Student: The target is a LacI family transcriptional regulator from Spirochaetia, with this sequence: MTATGGYQATKTLISRGKIPTAIFCSNDTVAMGVLKALDEAGIHVPNDLSLIGFDNIEATAFTKPALTTIDIPKRDLGRLAVKTLLDRIESKRTFPISVRLPFTLIRRESCKEVADE

The starting minibinder has this sequence: SVLAELMRAADIDPGDGIAVPRRPSDGKYRSLNANGDEVMEIPASIAKDKDTRGPVFAMLSPDKKRLLTIRILKNDKATLELYDLSQ

Predicted complex (target, then binder):
Amino acid sequence: MTATGGYQATKTLISRGKIPTAIFCSNDTVAMGVLKALDEAGIHVPNDLSLIGFDNIEATAFTKPALTTIDIPKRDLGRLAVKTLLDRIESKRTFPISVRLPFTLIRRESCKEVADE
Amino acid sequence: SVLAELMRAADIDPGDGIAVPRRPSDGKYRSLNANGDEVMEIPASIAKDKDTRGPVFAMLSPDKKRLLTIRILKNDKATLELYDLSQ
């Protein structure tokens, strides 16, 4: 998962002619590659497409537009994910089984107001 | 990163590191890969939630038994959810 990977994936997505209303990126570095590809294609963030990253790295405050992203307590999430998965396999709980982890959305400039369902 | 640890623990393939929400024309929630191909129709019981604001982003394990979702909620909150679809 790299900025170059995000760039190429976005160019592929654009070439298919269906521009999504939103893209989630698994980390902020990928999101920067996505921003570059969208800008080259004349697709405006957030007006044409909302973009959300993950990790809240410092650079996200300085992109154009500044990147909306997600901030989480890093140590606890990894341990919780492993424990929860093991517990669910062993318990044979009813479907759907979920882990719900609360995070903070760091709202910047890359998303429109998210209103409708 | 912590998201990478979660994806590894859940056997989620990050692919190119992007997730694209469904088109709502038929009411079916879908996850797309970077090529724009439908990866999976997401069950309605997972896709619909009263507190969700905007689209639900989803990533799927290669064996289609685990689903990771990212939901944006009101008041600048978000949740990460992990589902076991094998049951």
């Amino acid at each position: 998962m790299t900025a170059t990977g995000g760039y190429q994936a976005t160019k592929t997505l654009i070439s298919r002619g269906k521009i999504p209303t939103a893209i989630f990126c698994s980390n902020d570095t990928v999101a920067m590659g996505v921003l570059k590809a969208l800008d080259e294609a004349g697709i405006h963030v957030p007006n044409d497409l909302s973009l959300i990253g993950f990790d809240n790295i410092e650079a996200t405050a300085f992109t154009k537009p500044a990147l909306t992203t997600i901030d989480i307590p890093k140590r606890d999430l990894g341990r919780l994910a492993v424990k929860t998965l093991l517990d669910r396999i062993e318990s044979k709980r009813t479907f759907p089984i979920s882990v719900r982890l609360p995070f903070t959305l760091i709202r910047r400039e890359s998303c429109k107001e998210v209103a409708d369902e | 990163s912590v998201l990478a640890e979660l994806m590894r623990a859940a056997d989620i393939d990050p692919g190119d590191g992007i997730a694209v929400p469904r088109r709502p024309s038929d009411g079916k929630y879908r996850s797309l890969n970077a090529n724009g191909d439908e990866v999976m129709e997401i069950p309605a019981s997972i896709a619909k939630d009263k507190d969700t604001r905007g689209p639900v982003f989803a990533m799927l394990s290669p064996d289609k038994k685990r689903l990771l979702t990212i939901r944006i909620l009101k008041n600048d909150k978000a949740t990460l959810e992990l589902y076991d679809l094998s049951q």

Tutor: All the structures, gains, losses and neutral effects here are computed estimates, not measurements.

Student: What does G36F do, in a binder loop?

Tutor: It is predicted to be tolerated. Glycine has no stable contact, whereas phenylalanine rests against the target's Leu13 and Lys18. The added contact brings no clear benefit, so the starting design remains the current lead.

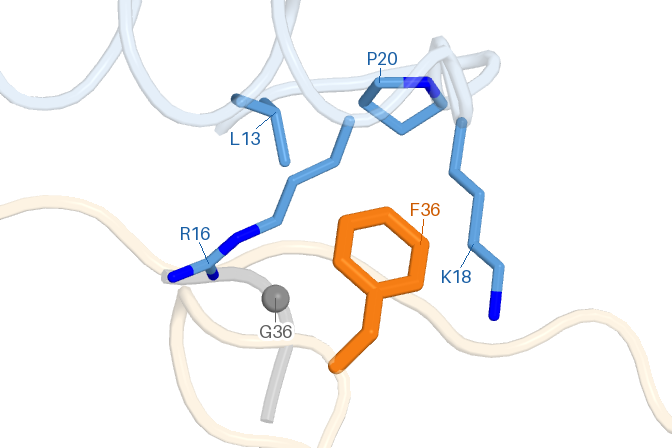
G36F is shown with target Leu13, Arg16, Lys18 and Pro20, with the old side chain gray, the new one orange and target residues blue. Only one of the repeated predictions is pictured each time, with dashes for its possible hydrogen bonds; some don't hold up in repeat predictions, and the text doesn't count them.

Student: What about L6Q + I18R, in the binder's helix and first strand?

Tutor: Predicted binding is far weaker, and the pair is dropped. Binder Ile18 sits against target Ala9 and Ile23; arginine loses those contacts, and the pose shifts. A charge probably suits this nonpolar patch poorly. Position 6 has no lasting contact before or after, but its change could also contribute.

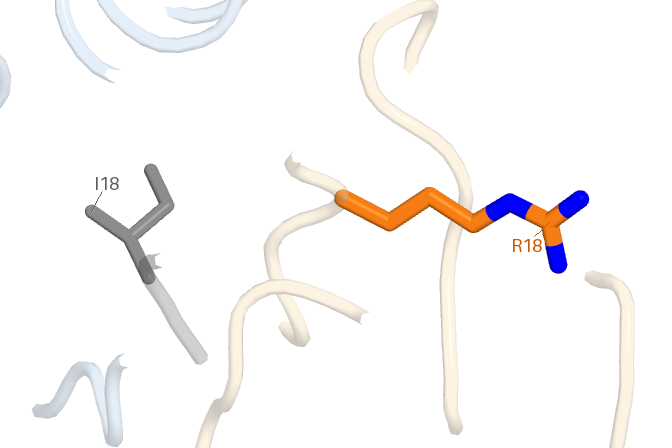
I18R is shown with the old binder overlaid on the new pose and no target residue near enough to draw.

Student: How does L80Y fare, in the sixth strand?

Tutor: It comes out behind in the prediction, so leucine stays. Tyrosine still touches target Leu101 and Phe103, but the backbone hydrogen bond to Leu101 disappears, as does that between binder Leu82 and target Val99. The larger ring may push the paired strands apart.

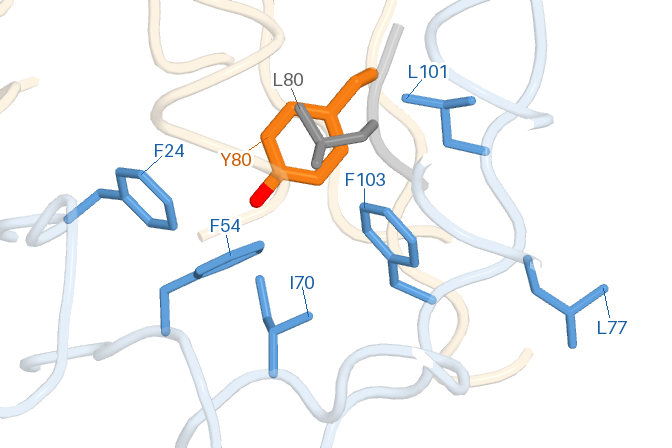
L80Y appears among target Phe24, Phe54, Ile70, Leu77, Leu101 and Phe103.

Student: And V20W, in the first strand?

Tutor: Predicted binding is about the same. Valine contacts target Pro20, and tryptophan also reaches Leu13 and Ile23. This hydrophobic patch seems to have room for a large ring without rewarding it, and the current lead stands.

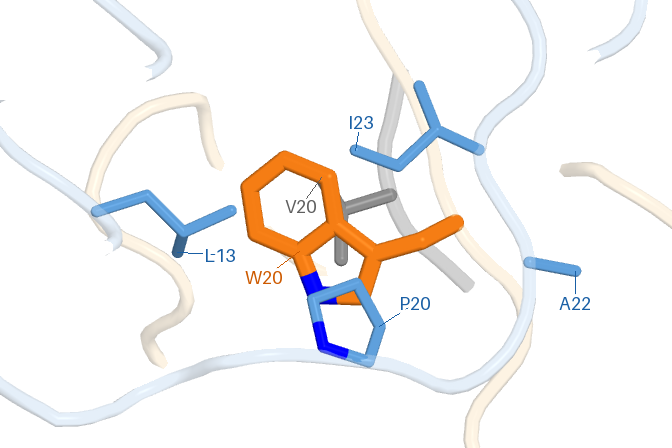
V20W is drawn beside target Leu13, Pro20, Ala22 and Ile23.

Student: What happens next door, with A19V?

Tutor: The prediction is neutral, and alanine is retained. Both residues make a backbone hydrogen bond with target Phe24, and valine also leans against that residue. The backbone pairing may matter more here than the extra carbons.

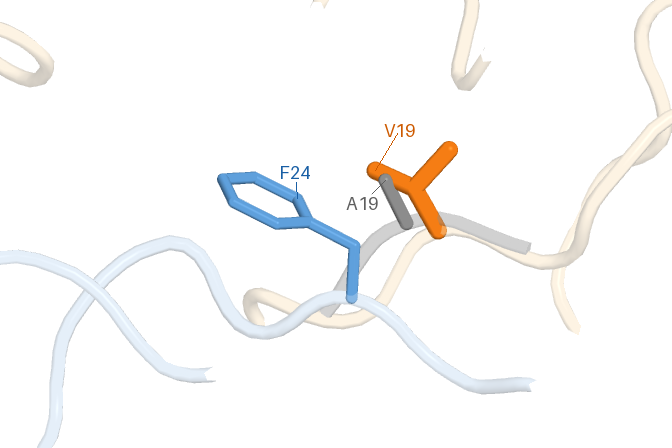
A19V is shown next to target Phe24.

Student: How about S1F + L3I, at the binder's amino terminus?

Tutor: That candidate is a predicted loss and is set aside. Binder Ser1 only grazes target Asp55, while phenylalanine lies against Asn27. In the helix, isoleucine keeps leucine's contacts with target Phe24, Ser26 and Phe54. The contacts don't explain the loss, though a ring among polar residues or a beta-branched side chain in a helix could be costly.

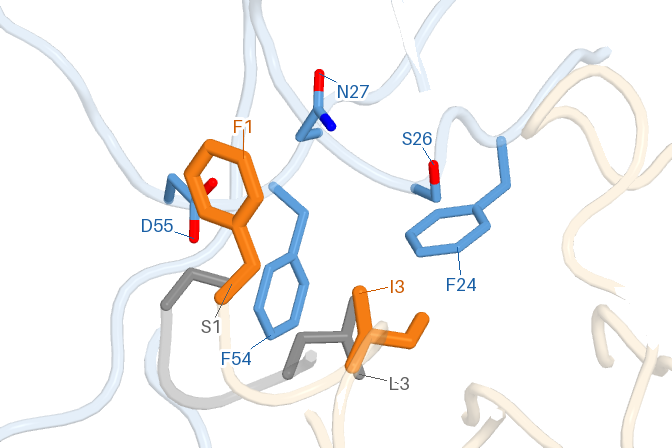
S1F + L3I is shown with target Phe24, Ser26, Asn27, Phe54 and Asp55.

Student: What comes of P21V + A34P, in the first strand and a loop?

Tutor: The pair is predicted to be advantageous and becomes the current lead. Valine keeps proline's contact with target Ala22 and adds backbone hydrogen bonds with Thr21 and Ala22. Proline lacks an amide hydrogen, so replacing it plausibly extends the strand pairing. Binder Pro34 just brushes target Thr12 and Leu13, where alanine has no stable contact. Elsewhere, binder Glu5 gains a salt bridge to target Arg79. Neither change is tested alone, so the credit belongs to the pair.

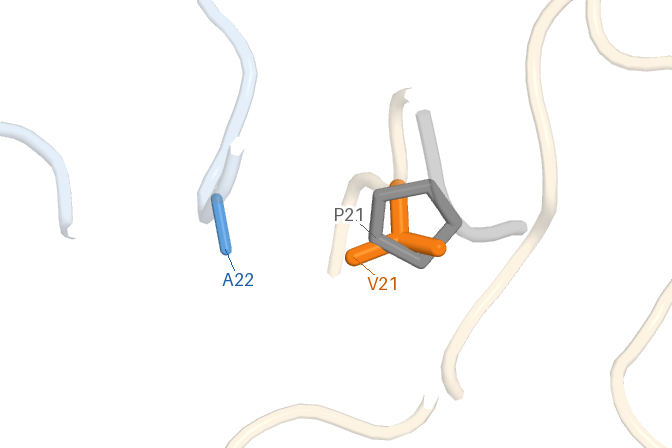
P21V is drawn with target Ala22.

Student: What does L3R + L82E do, in the helix and sixth strand?

Tutor: It is predicted to be very damaging, and neither change is kept. Binder Arg3 forms a salt bridge with target Asp55 but gives up leucine's contact with Phe24. Binder Glu82 pairs with target Arg88 but loses the contact with Leu85 and the backbone bond to Val99. The salt bridges apparently cannot make up for the lost hydrophobic contact and strand pairing.

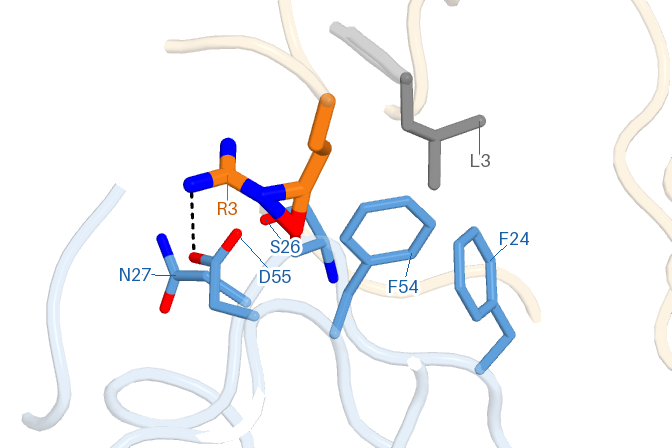
L3R appears with target Phe24, Ser26, Asn27, Phe54 and Asp55.

Student: And Y29T + K77F, in a loop and the sixth strand?

Tutor: This candidate comes out level in the prediction, leaving the current lead in place. Threonine loses tyrosine's faint contacts with target Thr21 and Val114. At binder position 77, lysine and phenylalanine alike only skim target Phe103 and Leu105. Both positions look peripheral.

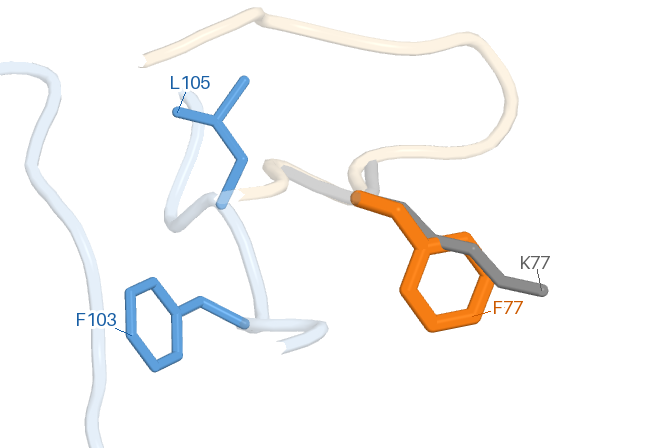
K77F is shown near target Phe103 and Leu105.

Student: How does V21I + T79S compare, in the first and sixth strands?

Tutor: There is no clear predicted gain or loss, so it isn't adopted. Isoleucine keeps the backbone bonds with target Thr21 and Ala22, though it no longer nestles against Ala22. Serine contacts target Arg100 as threonine does. That fits the idea that binder position 21 works mainly through its backbone.

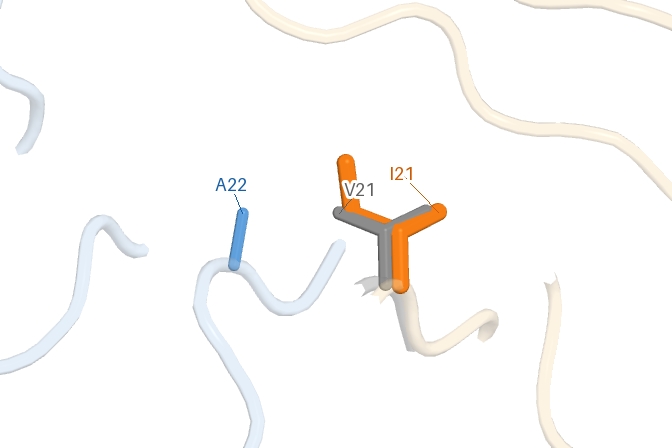
V21I is pictured beside target Ala22.

Student: What about R23Q + K77V, in a loop and the sixth strand?

Tutor: The pair is predicted to be tolerated, without displacing the current lead. Glutamine keeps the backbone hydrogen bond to target Thr21, while losing arginine's snug contact with it. Binder Val77 lightly touches target Pro102, Phe103 and Leu105, so it seems little more engaged than lysine.

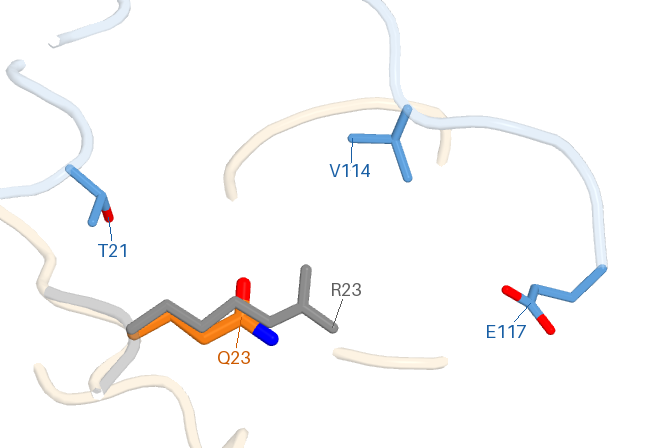
R23Q is drawn with target Thr21, Val114 and Glu117.

Student: What follows from A10F + L73F, in the helix and fifth strand?

Tutor: The candidate is predicted to bind more weakly and is discarded. Neither original residue holds a target contact; binder Phe10 only grazes target Leu85, and binder Phe73 gains nothing. Meanwhile, binder Val2 and Glu5 lose their contacts with target Gly78 and Arg79, respectively. Added bulk may nudge the helix or strain the binder's fold.

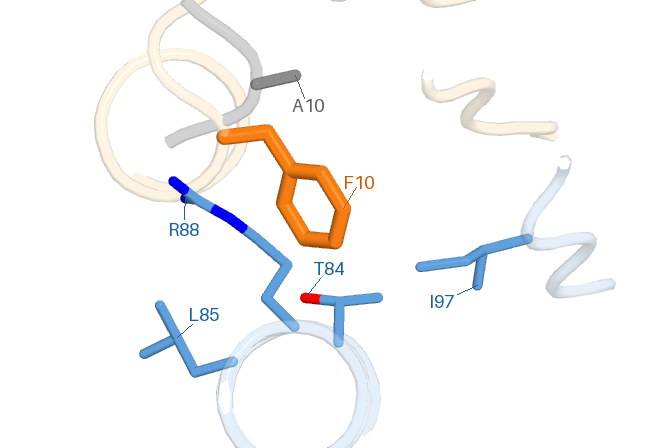
A10F appears with target Thr84, Leu85, Arg88 and Ile97.

Student: And E5R + Y29E, in the helix and a loop?

Tutor: Predicted binding is essentially unchanged, and so is the current lead. At binder position 5, glutamate's salt bridge with target Arg79 gives way to arginine's bridges with Asp87 and Glu90, plus contact with Leu86. With both charges available on the target, one pairing may replace the other. Binder Glu29 loses tyrosine's marginal contacts.

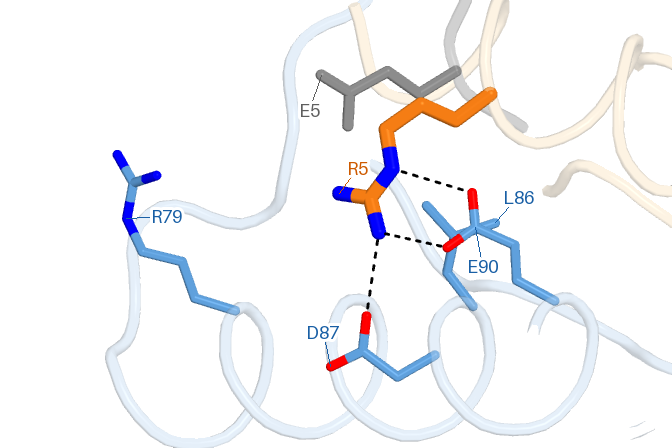
E5R is shown with target Arg79, Leu86, Asp87 and Glu90.

Student: What does I72E do, in the fifth strand?

Tutor: It brings a large predicted loss, so isoleucine stays. Binder Ile72 fits against target Ile52 and Leu105, and burying a carboxylate between them would probably be costly. The glutamate candidate cannot be placed reliably on the target, so its contacts are unknown.

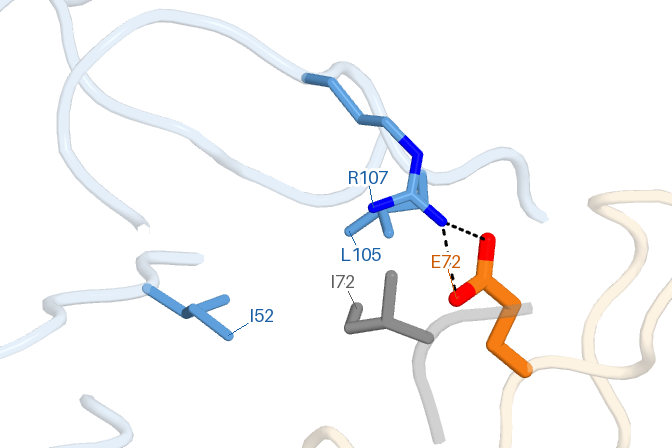
I72E is drawn with target Ile52, Leu105 and Arg107.

Student: How does E81T fare, in the sixth strand?

Tutor: It is predicted to bind more tightly, and joins P21V + A34P in the current lead. Glutamate lies against target Arg100, whereas threonine only brushes Ser98, Val99 and Arg100, so the contacts don't account for the gain. Threonine favors beta structure and may steady the strand that pairs with the target.

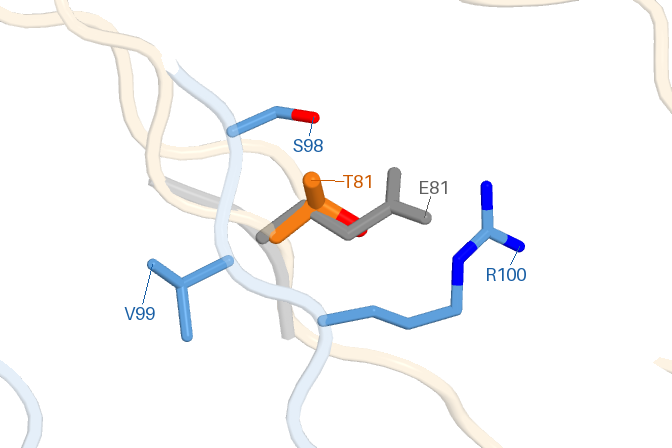
E81T appears alongside target Ser98, Val99 and Arg100.

Student: What about E5D + I18V, in the helix and first strand?

Tutor: Predicted binding is weaker, and the pair is left out. Aspartate preserves the salt bridge with target Arg79. Binder Ile18 rests against target Ile23, but the shorter valine scarcely reaches Ile23 and Phe24. Looser hydrophobic contact is a plausible cause, consistent with the I18R candidate, although neither candidate isolates position 18.

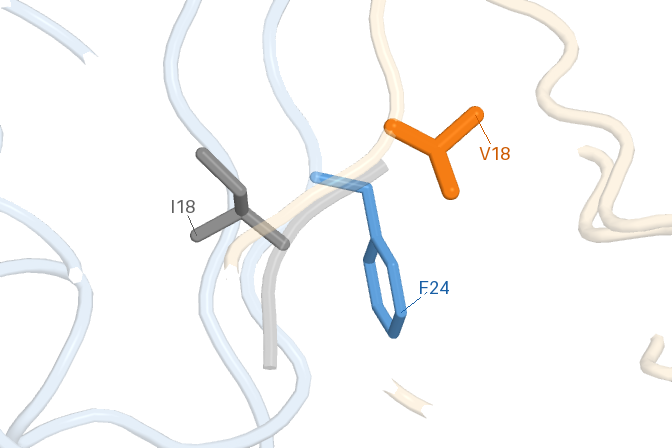
I18V is shown with target Phe24, with the old binder overlaid on the new pose.

Student: And S31T + M59A, in the second and fourth strands?

Tutor: That candidate comes out far behind in the prediction and is dropped. Neither position has a stable target contact before or after, so direct contacts offer no explanation. Elsewhere, binder Val20 loses its contact with target Ile23, and binder Val21 and Pro55 no longer sit snugly against target Ala22. Perhaps the changes disturb the fold that supports those residues.

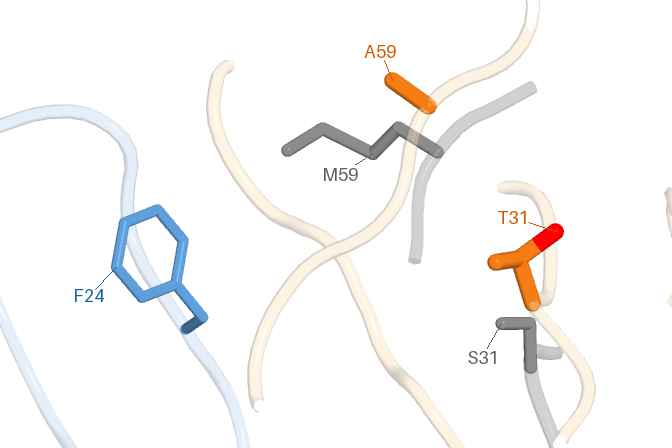
S31T + M59A is pictured with target Phe24.

Student: Which design is best overall?

Tutor: The one carrying P21V + A34P + E81T. Its predicted binding is far stronger than the starting design's, and its interface is modelled with confidence. Its sequence is: SVLAELMRAADIDPGDGIAVVRRPSDGKYRSLNPNGDEVMEIPASIAKDKDTRGPVFAMLSPDKKRLLTIRILKNDKATLTLYDLSQ

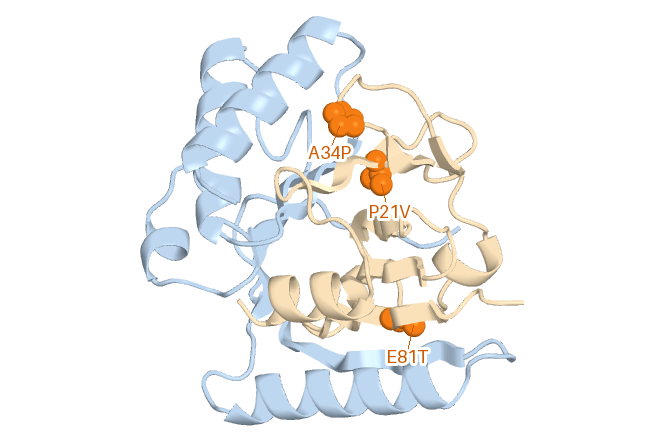
The whole final complex is shown with the target pale blue, the binder pale orange and the side chains of P21V + A34P + E81T as orange spheres.

Student: So what does this target want from a binder?

Tutor: The predictions favor backbone pairing along the target's strands. Binder Gly17, Ala19 and Val21 bond to the target stretch from Thr21 to Ser26, while binder Asp76, Ala78, Leu80, Leu82 and Asp84 bond to the stretch from Ile97 to Leu105. Strand-forming residues suit these segments: valine or isoleucine at binder position 21, and threonine at 81.

They also favor well-fitted aliphatic side chains: binder Leu3 against target Phe24 and Phe54, and likewise Ile18 against target Ile23, Ile72 against target Ile52 and Leu105, Leu80 against target Phe54 and Phe103, and Leu82 against target Leu85. Binder positions 19, 20, 23, 29, 36, 77 and 79 accept the substitutions tried without a predicted gain, so extra contact alone is not enough.

The predictions argue against charges at those hydrophobic anchors, tyrosine at binder position 80 and probably a shorter side chain at 18, though much of this evidence comes from paired changes. They also suggest caution with residues such as binder Met59, which may support the interface without steadily touching the target.